Tuning a nanobody against a Rhizobium prophage protein

The target is a Mu-like prophage FluMu N-terminal domain-containing protein from Rhizobium, or possibly one domain of it. The site combines hydrophobic strand and helix residues with a border rich in glutamate.

Target sequence: MAKAPTSSTEKTRRVPKIVVSAPGGPRRRAGYGFGPAETSFTEEQLGEAGETLIEAWRADPLLKVDVRIDEESEQETGNNDSQ

Starting nanobody sequence: QVQLQESGGGLVQPGGSLRLSCAASGFISNFYYLSWVRQAPEKGLEWVSTIDGFSGRTYYKDSVKGRFTVSRDNAKNTLYLQMNSLKPEDAAQYYCARSVEPHGGDDDDYYDLRGQGTQVTVSS

Here is the predicted structure of the unmutated complex.
Amino acid sequence: MAKAPTSSTEKTRRVPKIVVSAPGGPRRRAGYGFGPAETSFTEEQLGEAGETLIEAWRADPLLKVDVRIDEESEQETGNNDSQ
Amino acid sequence: QVQLQESGGGLVQPGGSLRLSCAASGFISNFYYLSWVRQAPEKGLEWVSTIDGFSGRTYYKDSVKGRFTVSRDNAKNTLYLQMNSLKPEDAAQYYCARSVEPHGGDDDDYYDLRGQGTQVTVSS
Repeated sequence: MAKAPTSSTEKTRRVPKIVVSAPGGPRRRAGYGFGPAETSFTEEQLGEAGETLIEAWRADPLLKVDVRIDEESEQETGNNDSQ
Repeated sequence: QVQLQESGGGLVQPGGSLRLSCAASGFISNFYYLSWVRQAPEKGLEWVSTIDGFSGRTYYKDSVKGRFTVSRDNAKNTLYLQMNSLKPEDAAQYYCARSVEPHGGDDDDYYDLRGQGTQVTVSS
């Protein structure tokens, strides 16, 4: 169980993302600009500064910050096959 | 690189206290739920507590409410379980575990990362 793959047809993965929007119009915070449409970030996109960035955005009352879970295809892992 | 490492287990008397730690590396906790689960010999996995890495909201199995406290130090990316008023039935191997779904489950498939565990023994 512990070493086996999670499934024999592991085609998708559930990927958490931080989403940020500025419902009241354009808003810049911590080096990023936001608007009424959501901007999403993966953990990889935020990198080492991720916790600091998320904390700064959540502290801004004009920003709306949330977490969403996307289902991503196995195609993201296929690029490693050629290299 | 991505891993969880538990520590702080040991032998305590009934009624005693113990604080477990879980060092997380290679991921940003705000994206995940972090849980403590435990397993006694010849028993299935049992969910104990969860903290939502984004909101900080905590959840507890009924049998540990009021005795156990889960918390997180964001700067150190470390999860804690403060266990008070320990009972013999709390004796188990304790694991910290990560998931993307809302808190809590006895099914190991629910978690996408788990450490090696730390042993808690409650006995005279």

All structures and effects on binding here come from computation rather than experiment. Numbering runs sequentially along each chain, without an antibody scheme. Every substitution is made in the nanobody's working design, meaning the best version so far.

Design 1. In CDR1, F27 only grazes target E43. Assume F27H is introduced. Is binding predicted to drop?

Result: Yes, sharply, and no reliable bound pose emerges. So slight a contact cannot explain this; the phenylalanine may instead support the loop's shape.

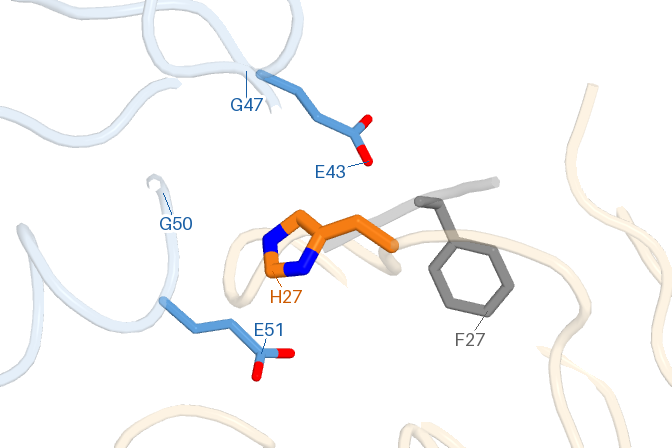
F27H overlaid on the earlier pose near target E43 and E51, with the old side chain gray, the new one orange and target residues blue. In every panel, a dashed line is a polar contact in that particular model; the text counts only contacts that most of the models share.

Design 2. F31, also in CDR1, nestles among target P16, K17, I18, T42, E43 and L46. Does F31H cost us anything in binding?

Result: Yes, a great deal of predicted binding is lost, and the nanobody cannot be placed with confidence. Histidine is probably too polar for this largely hydrophobic pocket.

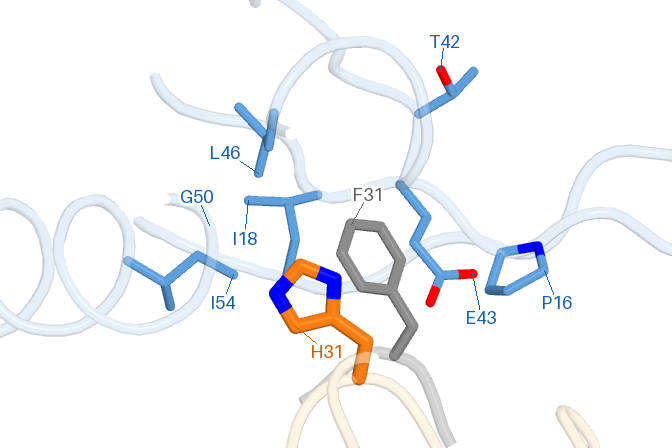
F31H overlaid on the earlier pose among target P16, I18, E43 and L46.

Design 3. S29 in CDR1 brushes target E51. What do you predict S29V does to target engagement?

Result: Probably little, and the starting design stays. V29 makes no lasting contact, although binder N30 gains a hydrogen bond to target E55 and binder F31 reaches target I54.

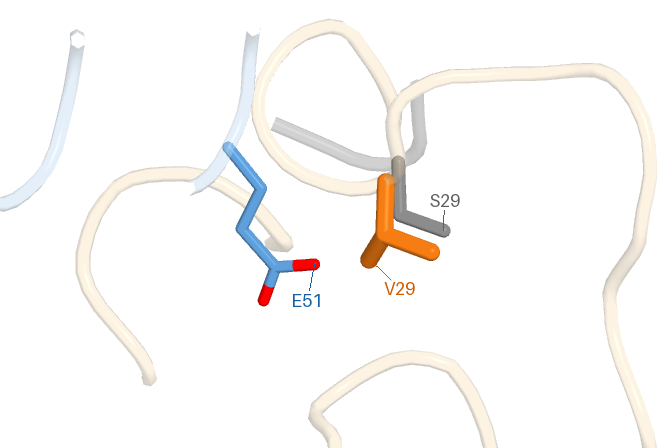
S29V beside target E51.

Design 4. I28 in CDR1 lies against target E43, G50 and E51, with a backbone hydrogen bond to E43, while binder F31 fills its pocket. Is I28N+F31R expected to keep, gain or lose binding?

Result: It is likely to lose heavily, with no trustworthy pose. Burying arginine's charge is plausibly costly, but the polar asparagine may share the blame.

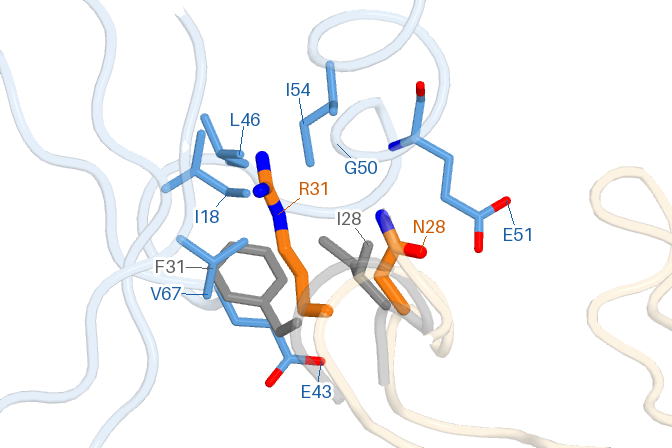
I28N+F31R overlaid on the earlier pose near target I18, E43, L46 and E51.

Design 5. Assume S29H+F31V replaces the serine near target E51 and the ring in the pocket. Is binding predicted to drop?

Result: Yes, it is predicted to drop. H29 hydrogen-bonds to target E51. V31 touches target P16, I18 and V67 but misses K17, T42, E43 and L46, and binder N30, F54 and V100 give up some packing. Valine may be too small, though its effect is not isolated.

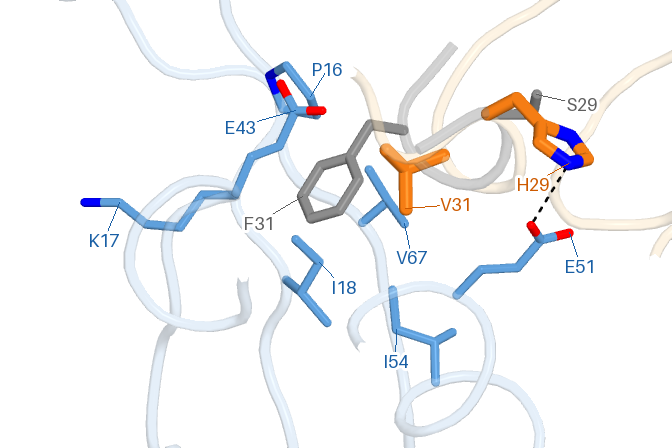
S29H+F31V with target P16, I18, E51 and V67.

Design 6. N30 in CDR1 rests against target I54, and D112 in CDR3 has no stable contact. Does N30S+D112T cost us any binding?

Result: No, predicted binding improves, and this becomes the working design. S30 hydrogen-bonds to target E51 through both side chain and backbone, and binder S29 adds a backbone bond to it. T112 merely skims target S82. Better anchoring of CDR1 on the helix is a plausible cause, but neither substitution is tested alone.

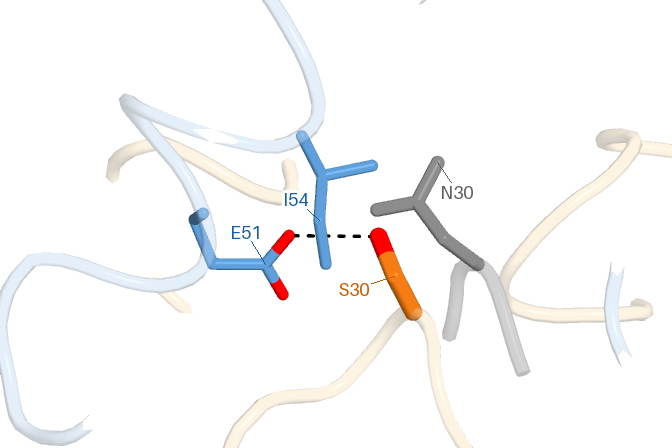
N30S with target E51 and I54.

Design 7. S29 now has a backbone hydrogen bond to target E51. Predict the consequence of S29R for target engagement.

Result: Engagement is predicted to strengthen, and S29R is carried forward. Arginine keeps the backbone bond, lies along E51 and forms salt bridges with target E51 and E55. Its long, positive side chain appears to suit this acidic helix face, outweighing the loss of binder S30's backbone bond and of binder Y32's contact with target P16.

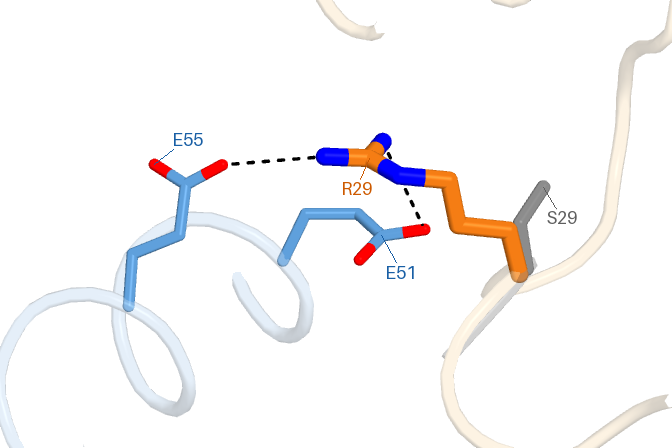
S29R with target E51 and E55.

Design 8. R29 pairs with those glutamates. F54 in CDR2 sits against target I18, R58, V65, D66 and V67, with a backbone hydrogen bond to R58. Should we expect R29Y+F54R to keep, gain or lose binding?

Result: A large loss is expected. Y29 stays against target E51 but forms no salt bridges. R54 gains one with target D66, yet brings charge onto a hydrophobic patch beside the positive R58. Either change could be responsible.

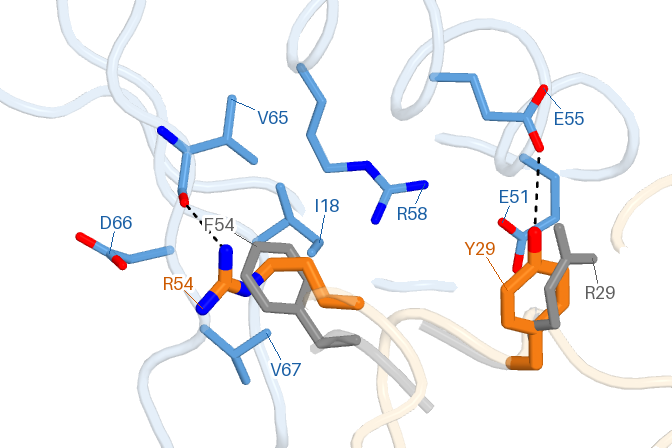
R29Y+F54R with target E51, E55, R58 and D66.

Design 9. F54 covers that same patch, and E101 in CDR3 forms a salt bridge with target R14. Assume F54D+E101W is introduced. Is binding predicted to drop?

Result: Yes, steeply. D54 pairs with target R58 but retains packing only against V67, while W101 trades its salt bridge for contact with target P5 and R14. The new interactions apparently cannot repay what the two positions give up.

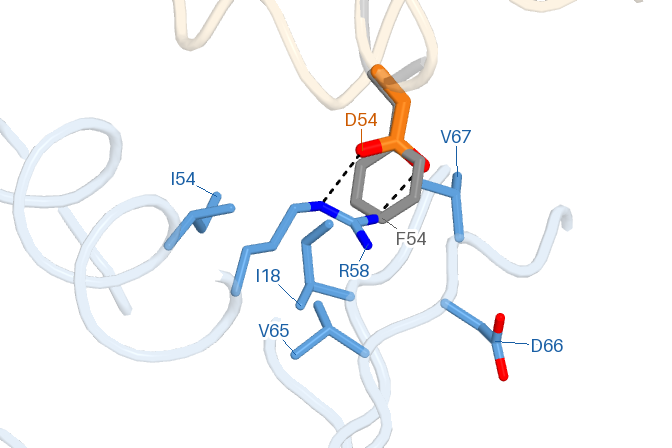
F54D with target I18, R58, V65 and V67.

Design 10. I28 touches target E43, G50 and E51, next to the pocket holding binder F31. Does I28Y+F31Y cost us anything?

Result: Yes, predicted binding falls greatly, and no dependable pose is found. Tyrosine may be too bulky at 28, or its hydroxyl unwelcome at 31.

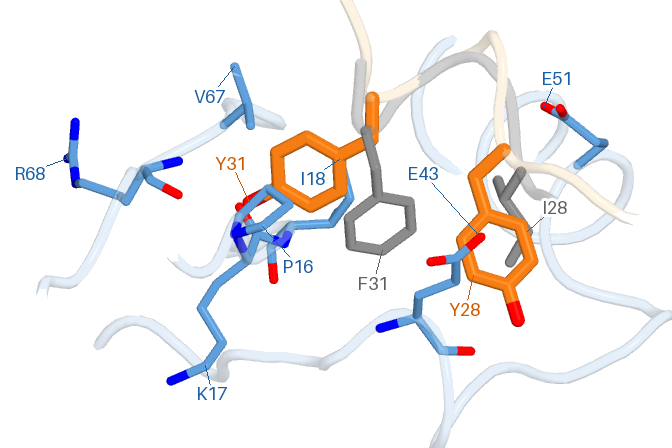
I28Y+F31Y overlaid on the earlier pose near target P16, I18, E43 and E51.

Design 11. F31 spans the pocket from target P16 to L46. Predict the consequence of F31I for engagement.

Result: Engagement is probably weaker. I31 contacts target P16, I18, E43 and V67 but loses K17, T42 and L46. Hydrophobicity alone seems insufficient: like valine, isoleucine branches close to the backbone and may not reach far enough.

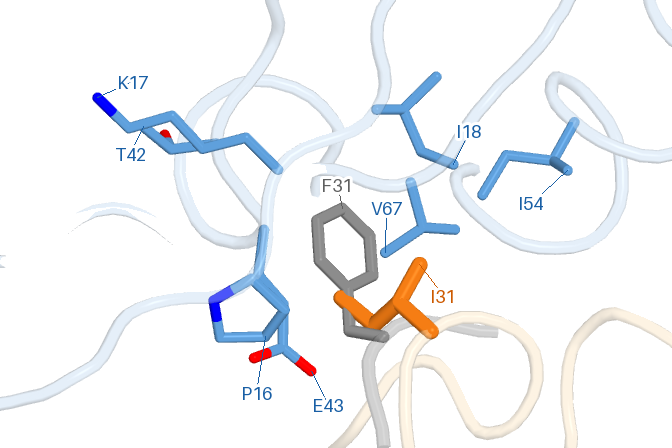
F31I with target P16, I18, E43 and V67.

Design 12. F27 lightly touches target E43 and E51, and binder F31 occupies the pocket. Is F27W+F31M expected to keep, gain or lose binding?

Result: It is likely to keep about the same binding, so the working design stands. W27 only grazes target E43, while M31 retains the pocket contacts except T42. Methionine's long, flexible, nonpolar chain seems a fair substitute for the ring.

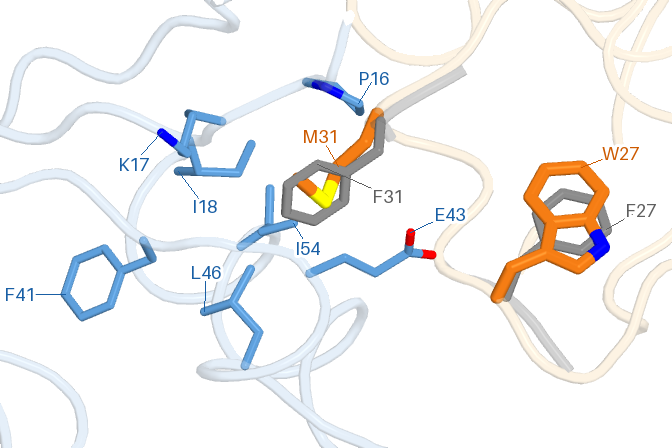
F27W+F31M with target P16, K17, I18, E43 and L46.

Design 13. Assume I28L+F31P replaces the isoleucine beside target G50 and the pocket phenylalanine. Is binding predicted to drop?

Result: Yes, by a wide margin, leaving the pose uncertain. Proline is short and constrains the backbone, so it may both empty the pocket and distort CDR1, though this pair does not separate the causes.

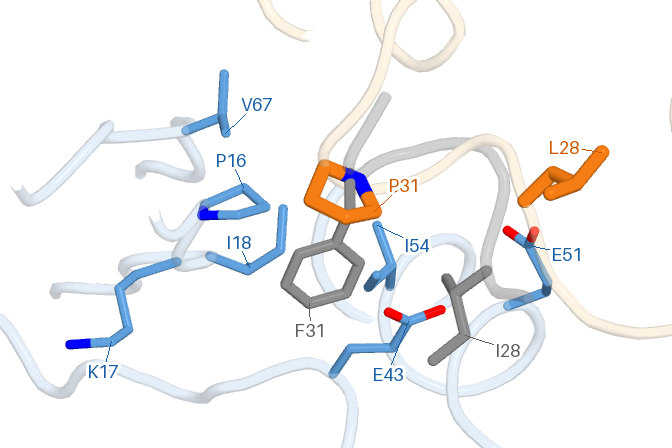
I28L+F31P overlaid on the earlier pose near target P16, I18, E43 and E51.

Design 14. I28 lies against target E43, G50 and E51, and binder R29 bridges to target E51 and E55. Does I28H+R29N cost us binding?

Result: Yes, the predicted loss is large. H28 keeps the old contacts, adds target E48 and hydrogen-bonds to the backbone of G47, but N29 retains only its backbone bond. The missing salt bridges, a more polar residue at 28, or both may outweigh the added contacts.

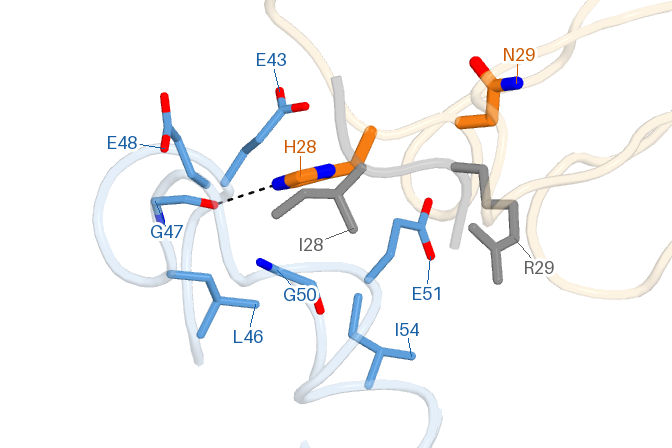
I28H+R29N with target E43, G47, E48 and E51.

Design 15. F31 and the CDR3 residue V100 both touch target P16. What consequence do you predict for F31L+V100P?

Result: Engagement probably changes little, and neither substitution is kept. L31 contacts target P16, K17, I18, E43 and V67, while P100 just brushes R14. Leucine branches farther out than isoleucine and may fit better, and V100's contact appears dispensable here.

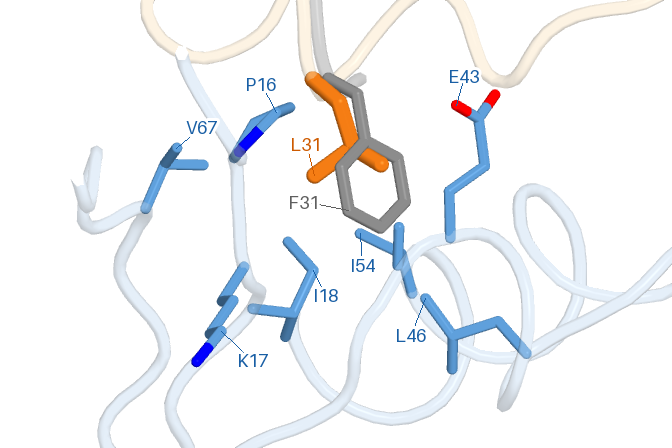
F31L with target P16, K17, I18, E43 and V67.

Design 16. I28 meets target E43, G50 and E51, whereas P102 in CDR3 makes no persistent contact. Would you expect I28L+P102L to keep, gain or lose binding?

Result: It is likely to gain binding, and it becomes the working design. L28 makes the same contacts as isoleucine, and L102 also lacks a lasting partner. Binder S30 regains its backbone bond to target E51, while binder R29 loses its salt bridge there. These contacts do not clearly explain the gain. Leucine's acceptability here does point to proline as the likelier problem in design 13.

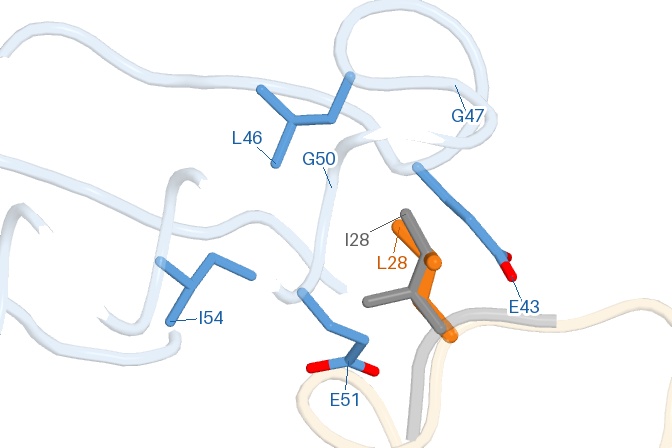
I28L with target E43, G50 and E51.

Design 17. L28 now rests against target E43, G50 and E51, with binder F31 still in the pocket. Assume L28N+F31R is introduced. Is binding predicted to drop?

Result: Yes, severely, with no credible pose, and the working design stays. As in design 4, making both hydrophobic anchors polar probably removes more than the rest of the interface can offset.

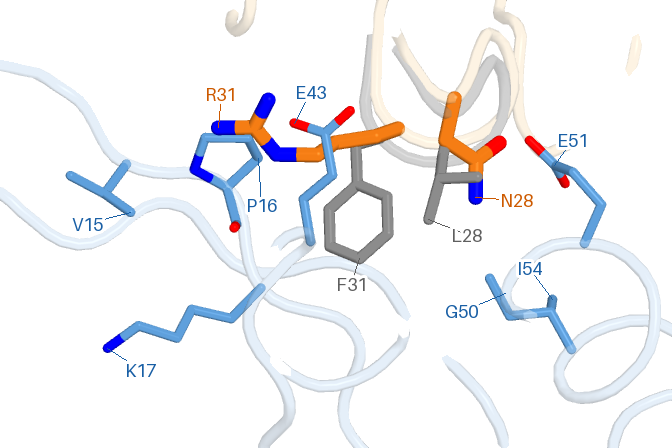
L28N+F31R overlaid on the earlier pose near target P16, K17, E43 and E51.

The best overall is design 16, which carries I28L+S29R+N30S+P102L+D112T. It is predicted to bind far better than the start, and its interface is modelled with confidence.

Final sequence: QVQLQESGGGLVQPGGSLRLSCAASGFLRSFYYLSWVRQAPEKGLEWVSTIDGFSGRTYYKDSVKGRFTVSRDNAKNTLYLQMNSLKPEDAAQYYCARSVELHGGDDDDYYTLRGQGTQVTVSS

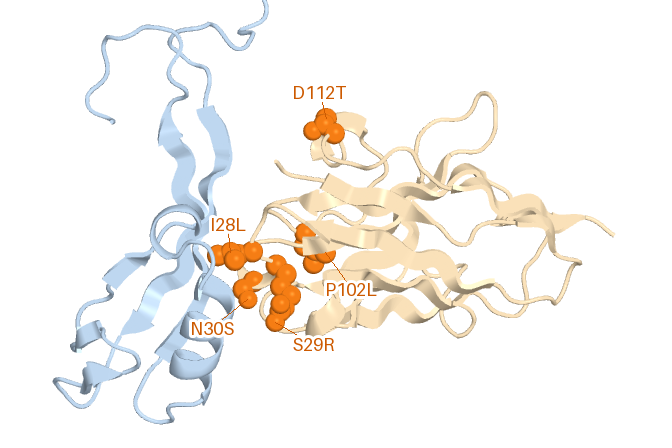
The final complex, with the target pale blue, the nanobody pale orange and side chains that differ from the start as orange spheres.

The predictions favor an interface carried mainly by CDR1. Binder position 31 needs a nonpolar side chain with enough reach for the pocket around target P16, I18 and L46. Phenylalanine serves well, and methionine and leucine hold level in paired substitutions. Along the target helix, the favored combination is an aliphatic residue at binder 28, arginine at 29 to pair with target E55, and serine at 30 to hydrogen-bond with target E51. The best design also retains binder F27, Y32 bonded to target E43, F54 on the patch around target V65 and V67, and E101 paired with target R14.

The predictions disfavor histidine at binder 27 and polar, charged, beta-branched or proline residues at 31. On the less certain evidence of paired substitutions, they also discourage polar or aromatic residues at 28, removing the arginine at 29, and placing a charge at 54, even one that makes a new salt bridge.